The target is the bacterial ascorbate-specific PTS system EIIA component.

Target sequence: MKENRLNIKELLPIERIALNVQANDWEDAVRSVGRLMVDTGVVEEEYIEGMIATTKELGPYIVIAPGVAIPHSRPEDGVITTCLAFARLNPPINFGNEANDPVRVLFALGAMDHSEHVEALKEIAEILTDQDQFDKLLKAETVREITEILYRD

Starting minibinder sequence: NEKKEKLEEIFNYPLEQFDFVIELAKKGDKDAIRAAKILYKQMANLVDYNPDEEDVDELKEMLEELKKKIEELE

The two are predicted to dock like this:
């Protein structure tokens, strides 16, 4: 357990945090957050296509709470190192998940194995459980405000 | 048949992670319980969006068992 120091600062550096992301549709939104991962060298270009393909084929299963999606694919689709990326969509985008649409926030996730995937999910889950923190993420005007919320540890 | 295979592949990924998460939650890790709920939601969504696939009833039965595991640890 001790070797899995996948804290939020290492998983989600400021270069992978974007506000006011304007996307045409859910596919464009996923490409936008995935671009942050590719541009920082933590996933291959094909990882973006993997995230989109599974949602196209099987539906918007990645939308897991009101306004929140966790785009991801399997390690063999191009994960280089375990990582997160954050995008806040403005305007929000419908992914086709009637219960949870429209999506306002994306936490894209790439993980090298199950253990690291779980550790990344635990970081996301902590934020989603705290209603006040989540409301602050929706209202934040700067990347610094986002990191003040996400990096508290 | 290709869709069925893809559904099983994509369903099994969070299912395998769920096993890791449940062991952490048994140790009292509340963040693990919350991660288990996210994994459960992903698997439930997969079933809901693919109702016509063969074997979906088996996946639904599995989901009920997983839900009970989460409730027992809460």
């Amino acid at each position: 357990m001790k070797e899995n120091r996948l804290n939020i600062k290492e998983l989600l550096p400021i270069e992978r945090i974007a506000l006011n992301v304007q996307a045409n549709d859910w596919e464009d939104a996923v490409r936008s957050v995935g671009r942050l991962m590719v541009d920082t060298g933590v996933v291959e270009e094909e990882y973006i296509e993997g995230m989109i393909a599974t949602t196209k084929e099987l539906g918007p299963y990645i939308v897991i709470a009101p306004g929140v999606a966790i785009p991801h694919s399997r390690p063999e689709d191009g994960v280089i190192t375990t990582c997160l990326a954050f995008a806040r969509l403005n305007p929000p985008i419908n992914f086709g998940n009637e219960a949870n649409d429209p999506v306002r926030v994306l936490f894209a996730l790439g993980a090298m194995d199950h253990s690291e995937h779980v550790e990344a999910l635990k970081e996301i889950a902590e934020i989603l459980t705290d209603q006040d923190q989540f409301d602050k993420l929706l209202k934040a005007e700067t990347v610094r405000e986002i990191t003040e919320i996400l990096y508290r540890d | 048949n290709e869709k069925k295979e893809k559904l099983e592949e994509i369903f099994n990924y969070p299912l395998e992670q769920f096993d890791f998460v449940i062991e952490l939650a048994k140790k009292g890790d509340k963040d693990a319980i919350r991660a288990a709920k996210i994994l459960y939601k992903q698997m439930a969504n997969l079933v809901d969006y693919n109702p016509d696939e063969e074997d979906v009833d088996e996946l639904k039965e599995m989901l009920e068992e997983l839900k009970k595991k989460i409730e027992e640890l809460e």

All structures and binding outcomes described here are computed predictions, and none has been measured.

## Design 1

Could you say whether mutating the binder with Q42->M + N50->M is favourable for binding the target? No, it is predicted to be unfavourable, so the starting design remains the running best.

In the binder's second helix, methionine 42 reaches beyond the target's I64 to Y61, I70 and H72. In the loop after that helix, however, N50 loses its packing and backbone hydrogen bond with target L58, and its replacement finds no lasting partner. That loss may outweigh the added hydrophobic contact.

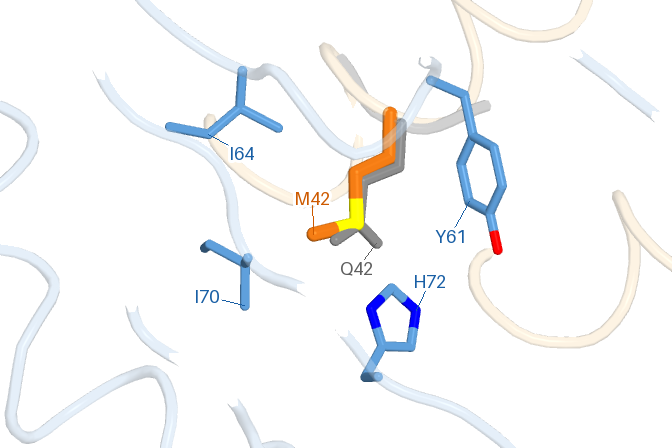
Q42->M beside target Y61, I64, I70 and H72, with the old side chain gray, the new one orange and the target's residues blue. These views use one predicted model apiece and draw its polar contacts as dashes; the text follows the consensus of the predictions, so the two can differ.

## Design 2

Would one anticipate the Q17->F + N50->H variant to bind less well than the running best? Yes, far weaker binding is predicted.

In the binder's first helix, Q17 lies against target H114, H117 and V118 and hydrogen-bonds to H117, which a phenylalanine side chain cannot do. Histidine 50 may also disturb the bond to target L58. The variant cannot be placed reliably on the target, so both explanations are inferences.

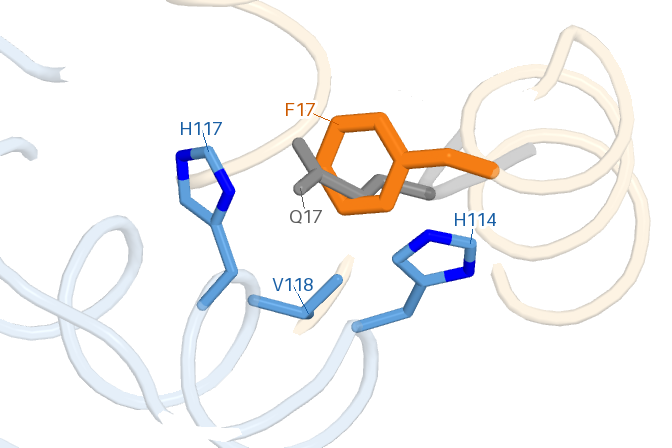
Q17->F with target H114, H117 and V118.

## Design 3

True or false: R34->T + Y49->D would boost the binder's affinity. False; predicted affinity falls sharply.

These mutations affect both ends of the second helix. Binder R34 hydrogen-bonds to target T129, while Y49 rests on target G59, P60 and N97 and bonds to N97. No dependable complex emerges, but the shorter replacements probably fall short of those partners, and aspartate has no ring to cover the loop.

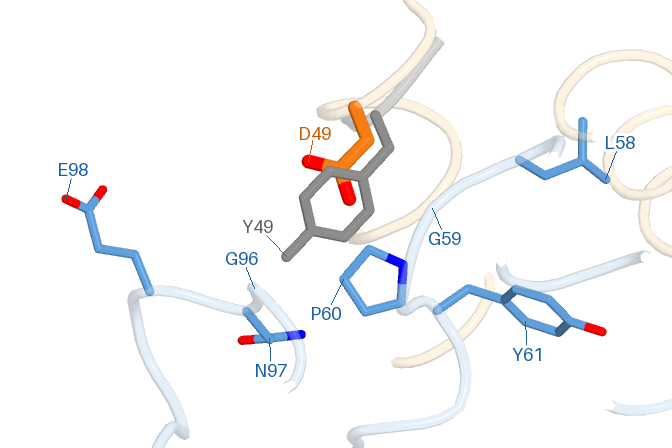
Y49->D laid onto the earlier design's pose, near target G59, P60, N97 and E98.

## Design 4

How does I10->T + A32->T + L39->E fare against the target compared with the running best? It is predicted to fare worse.

Threonine 10 keeps isoleucine's contacts with target T54 and L58, loses Y61 and hydrogen-bonds to E57. Threonine 32 bonds to target K122, but that lysine's salt bridge with binder D29 disappears. Glutamate 39 still touches target L121, putting a charge where two leucines met, which may cost more than the new hydrogen bonds repay.

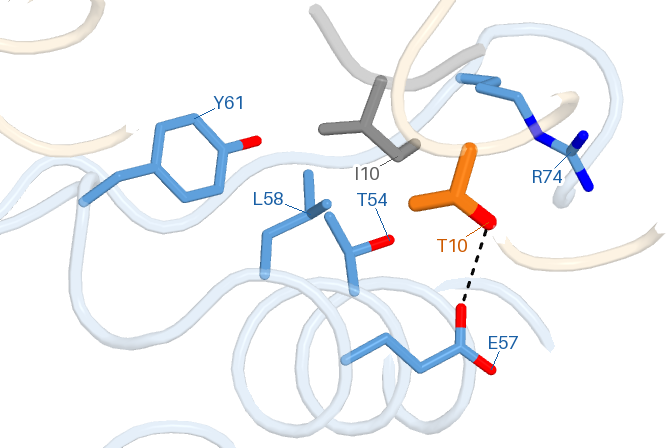
I10->T among target T54, E57, L58, Y61 and R74.

## Design 5

Sorry to bother you, but is I10->E + Q42->M a favourable change for binding? It is predicted to be neutral, neither favourable nor harmful.

Glutamate 10 keeps the packing against target T54 and L58, hydrogen-bonds to Y61 and forms a salt bridge with R74. Binder E9 loses its own bridge to that arginine, so one charge pair may simply replace another. Methionine 42 again adds target I70 and H72. Neither mutation is kept from this design.

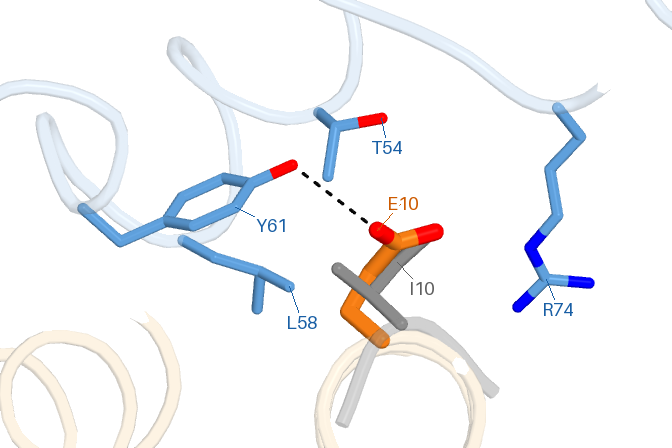
I10->E with target T54, L58, Y61 and R74.

## Design 6

Should one expect L39->F + Y49->R to bind less well than the running best? Yes, much weaker binding is expected.

With no trustworthy placement, only the old contacts offer clues. Phenylalanine may be too bulky where binder L39 meets target L121. Arginine 49 swaps the ring lying on target G59 and P60 for a flexible, charged chain that probably covers them less well.

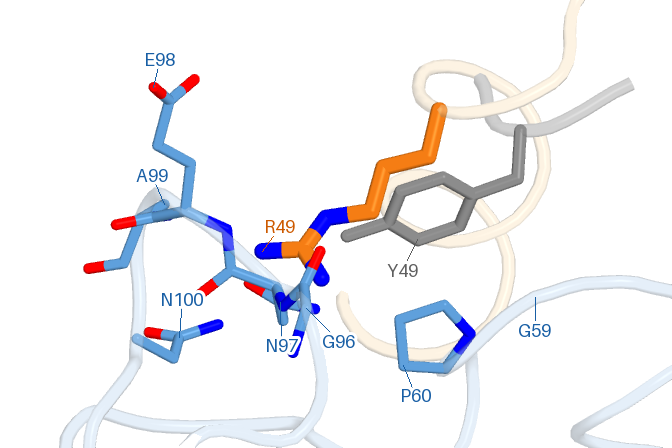
Y49->R superposed on the earlier design's pose, near target G59, P60 and G96 through N100.

## Design 7

True or false: K3->D + E9->N + Y13->M would raise affinity for the target. False; modelled affinity goes down.

Aspartate 3 gives up the lysine's contact with target L58. Asparagine 9 lacks the charge for a salt bridge and only grazes target R74. Methionine 13 still meets R74 but loses the tyrosine's contacts with target P75 and H114. The first helix seems to loosen in several places, and no single mutation can be blamed.

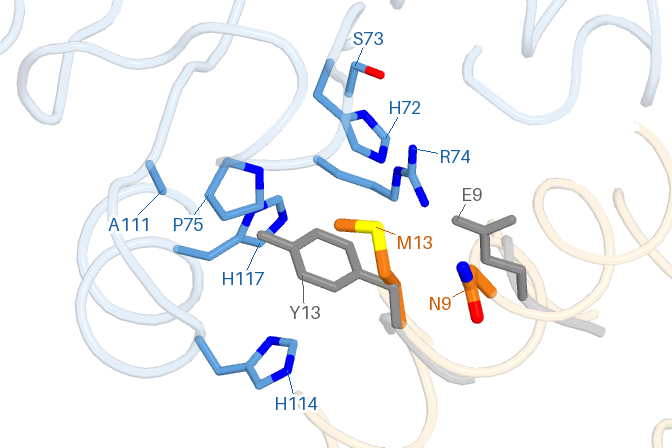
Y13->M + E9->N near target R74, P75, H114 and H117.

## Design 8

Could you describe briefly how Q17->N + Q42->L compares with the running best? It fares about equally in the prediction and is set aside.

The shorter asparagine 17 shifts its hydrogen bond from target H117 to H114 and no longer reaches V118. Leucine 42 adds target Y61, I70 and H72 to its I64 contact, while binder I38 leaves I64 and I70. Packing appears to be redistributed with little net gain.

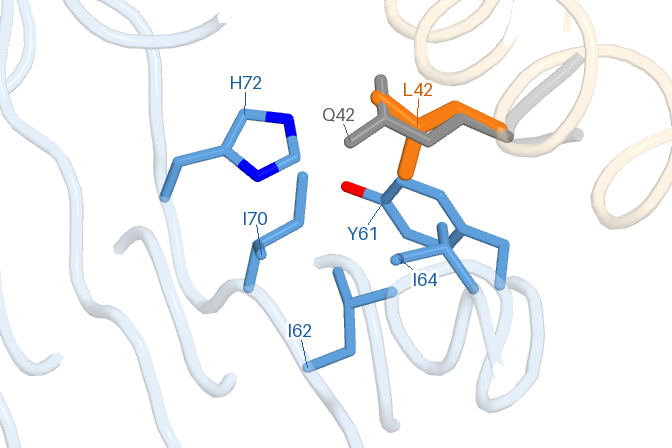
Q42->L with target Y61, I62, I64, I70 and H72.

## Design 9

Could you say whether Y13->Q + V21->M + A35->E favours binding? No, it is predicted to be strongly unfavourable.

Binder A35 sits against target L121 and K122, where glutamate may lack room despite the nearby positive charge. Methionine 21 could crowd target V118, and glutamine 13 removes the ring that meets target R74, P75 and H114. The modelled complex is too uncertain to separate these possibilities.

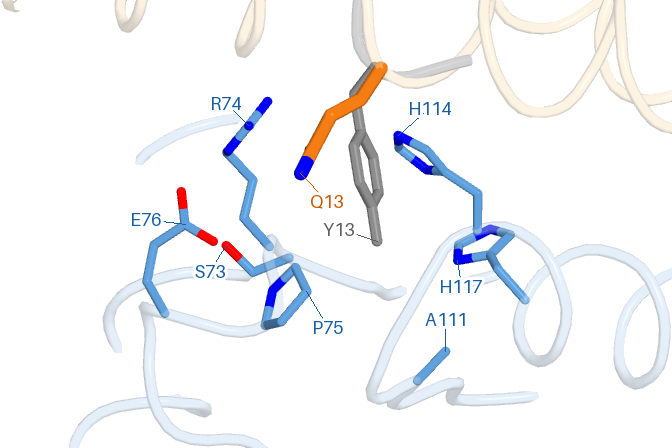
Y13->Q laid onto the earlier design's pose, beside target R74, P75, H114 and H117.

## Design 10

Would one anticipate weaker binding from D29->S + N50->D than from the running best? Yes, far weaker binding is predicted.

Serine cannot keep binder D29's salt bridge with target K122. Aspartate 50 resembles asparagine in shape but lacks its amide hydrogen donor, the likely source of the bond to target L58's backbone. Either loss could matter, though there is no reliable structure to check.

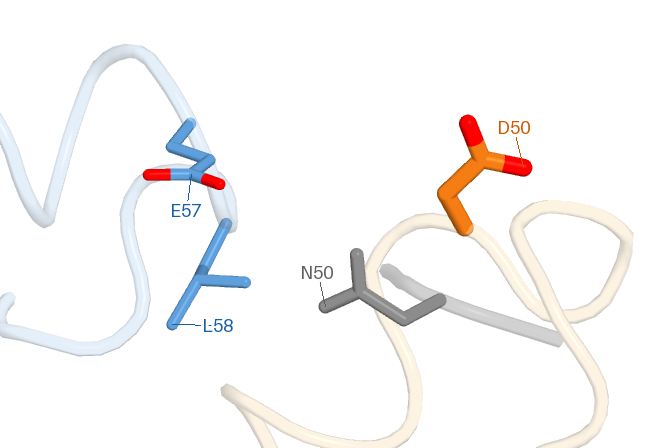
N50->D overlaid on the earlier design's pose, next to target E57 and L58.

## Design 11

True or false: Y13->W + D29->R + L39->F would strengthen binding. False; computed affinity drops steeply.

Arginine 29 puts a positive charge where aspartate paired with target K122. The other mutations enlarge side chains already touching the target, at R74, P75 and H114 for binder position 13 and at L121 for position 39. Repulsion and crowding are plausible, but the binder finds no convincing position in which to see them.

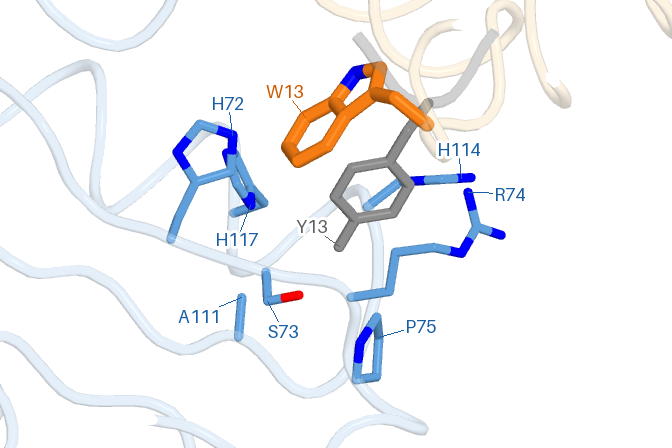
Y13->W laid onto the earlier design's pose, among target H72, R74, P75, H114 and H117.

## Design 12

How does L7->V + Y49->L fare beside the running best? Its predicted binding is worse.

Valine 7 settles against target L58, which leucine only brushed. Leucine 49 keeps target G59 and P60 and adds Y61, but loses both packing and hydrogen bonding with N97. Binder N50 also stops packing against target L58. Hydrophobic bulk alone may be an incomplete substitute for tyrosine's ring and hydroxyl.

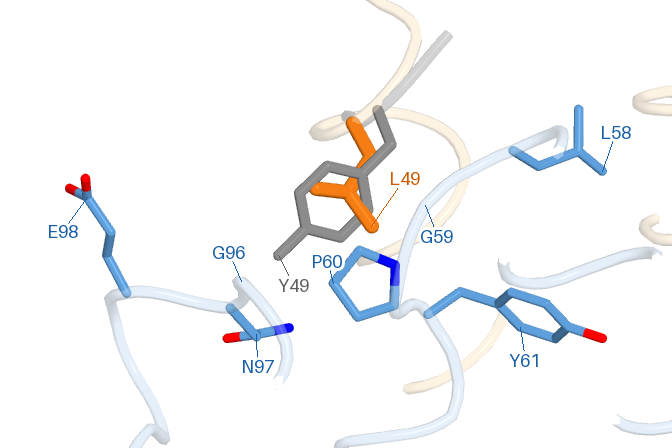
Y49->L with target L58 through Y61 and G96 through E98.

## Design 13

May I ask whether L7->M + Y13->E is a favourable change? It is computed to be neutral, and the running best stands.

Methionine 7 gains firmer contact with target L58. Glutamate 13 keeps target H114 but loses R74 and P75, while binder Q17 adds a hydrogen bond to H114. Gains may offset losses, and an aromatic ring at binder position 13 appears dispensable in this combination.

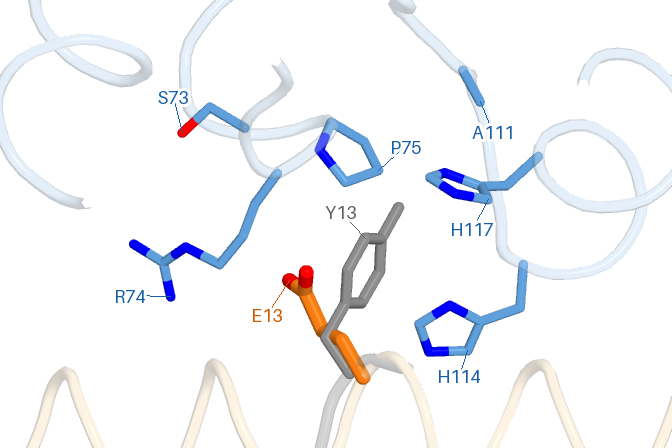
Y13->E near target R74, P75, H114 and H117.

## Design 14

Would one expect Q42->R + L46->A + N50->A to bind less well than the running best? Yes, much weaker binding is expected.

Arginine 42 brings charge to the hydrophobic spot at target I64. The alanines remove most of binder L46, which covers target L58 and Y61, and the N50 amide beside L58's backbone. No credible complex results, perhaps because neighbouring supports vanish together.

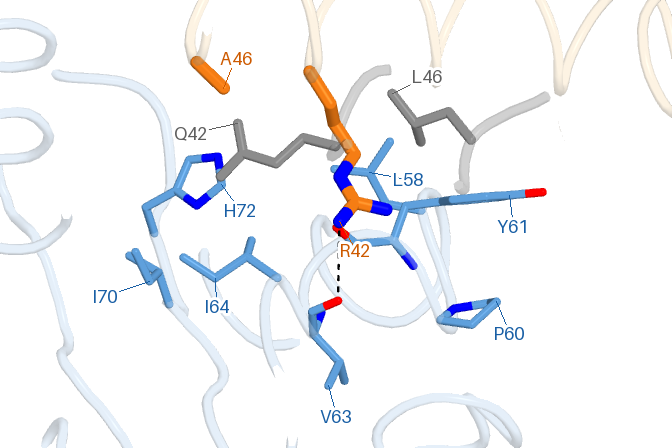
Q42->R + L46->A with target L58, Y61, I64, I70 and H72.

## Design 15

True or false: Y13->H + Q17->H + A32->Q would boost affinity. False; predicted affinity goes down a long way.

Histidine 13 holds none of the tyrosine's contacts steadily. Histidine 17 hydrogen-bonds to target H114 but loses H117 and V118, and glutamine 32, like alanine, only skims target K122. Binder K3 and I10 also lose target L58 and Y61 respectively, suggesting a weakened grip along the first helix.

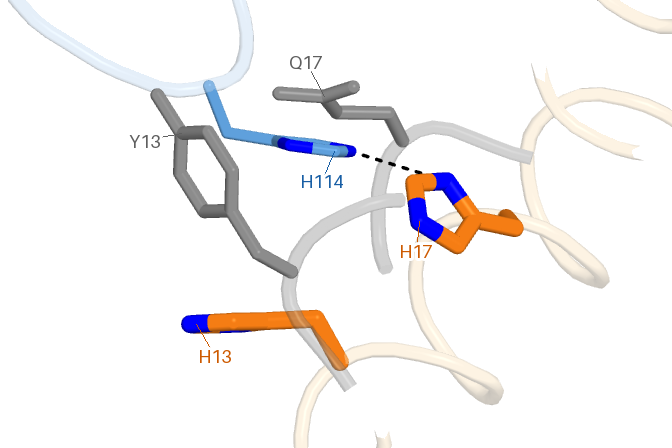
Q17->H + Y13->H beside target H114, with the old binder laid onto the new pose.

## Design 16

Could you please describe how I10->E + V21->A fares compared with the running best? It is predicted to fare better and becomes the running best, carrying both mutations forward.

Glutamate 10 trades isoleucine's packing against target Y61 for a salt bridge with R74 while still touching T54 and L58. Alanine 21 keeps valine's contact with target V118 using less bulk. I10->E was neutral alongside Q42->M, so its companion seems to matter. Alanine may let the helix sit more comfortably, but it is never tested alone.

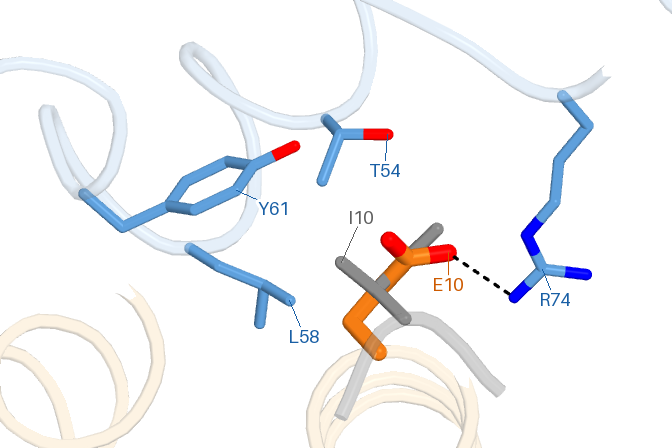
I10->E among target T54, L58, Y61 and R74.

## Design 17

Could you say whether adding D31->H + I38->V is favourable? The prediction is neutral, so neither mutation is kept.

Histidine 31 still touches target K122 and removes a negative charge near target E126. Valine 38 retains target I64 but loses L121, A125 and L128, which isoleucine reaches in the running best. Relief from repulsion may balance the reduced packing.

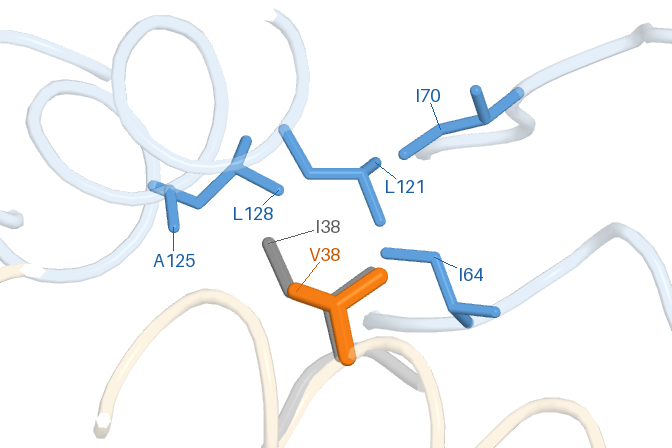
I38->V with target I64, I70, L121, A125 and L128.

## Design 18

Would one anticipate P14->L + Q17->S + F20->Y to bind less well than the running best? No; better binding is predicted, and all three mutations are carried forward.

Glutamine 17 hydrogen-bonds to target H114, whereas the smaller serine bonds to both H114 and H117 and adds a backbone hydrogen bond with H114. Leucine 14 lightly brushes target Y61, H72 and H117, where proline had no lasting contact, and may make the helix more regular. Tyrosine 20 keeps phenylalanine's contacts with target S115 and V118. Binder E10 also gains packing and a hydrogen bond with target Y61. The richer polar network may explain the gain, which belongs to the mutations jointly.

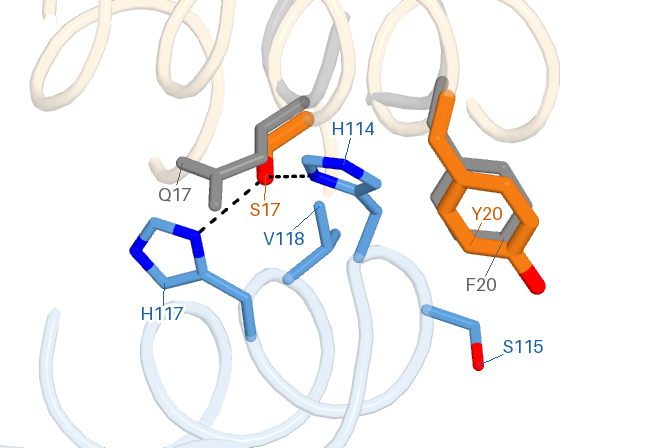
Q17->S + F20->Y with target H114, S115, H117 and V118.

## What the target wants

Design 18 is the overall best, with far better predicted binding than the start. It carries I10->E + P14->L + Q17->S + F20->Y + V21->A.

Final sequence: NEKKEKLEEEFNYLLESFDYAIELAKKGDKDAIRAAKILYKQMANLVDYNPDEEDVDELKEMLEELKKKIEELE

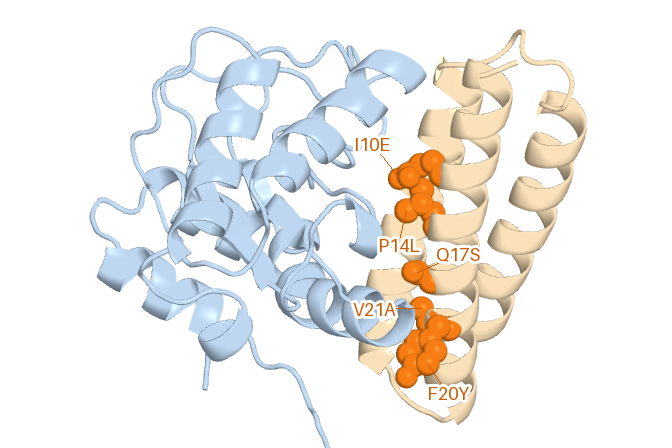
The whole final complex, with the target pale blue, the binder pale orange and side chains that differ from the start as orange spheres.

On the binder's first helix, the predictions favour glutamate at 10 to pair with target R74 and bond to Y61 and H72, and a small polar residue at 17 to meet target H114 and H117. They favour these together with leucine at 14, and with tyrosine at 20 and alanine at 21 against target V118. Binder Y13 covers target R74 and P75, although glutamate is tolerated there in one combination.

Along the second helix, they favour keeping A35, I38 and L39 nonpolar against target L121 and A125, and L46 against target L58 and Y61. Binder N45 and N50 supply amides for the target's backbone, Y49 spans target G59, P60 and N97, and D29 in the preceding loop pairs with target K122. Extra hydrophobic contact at binder position 42 brings no evident benefit.

The predictions disfavour every design that replaces binder D29, Y49 or N50, puts a ring at 17, adds charge at 35 or 42, or makes 39 charged or aromatic. Because those mutations all come with others, each is a caution drawn from combinations.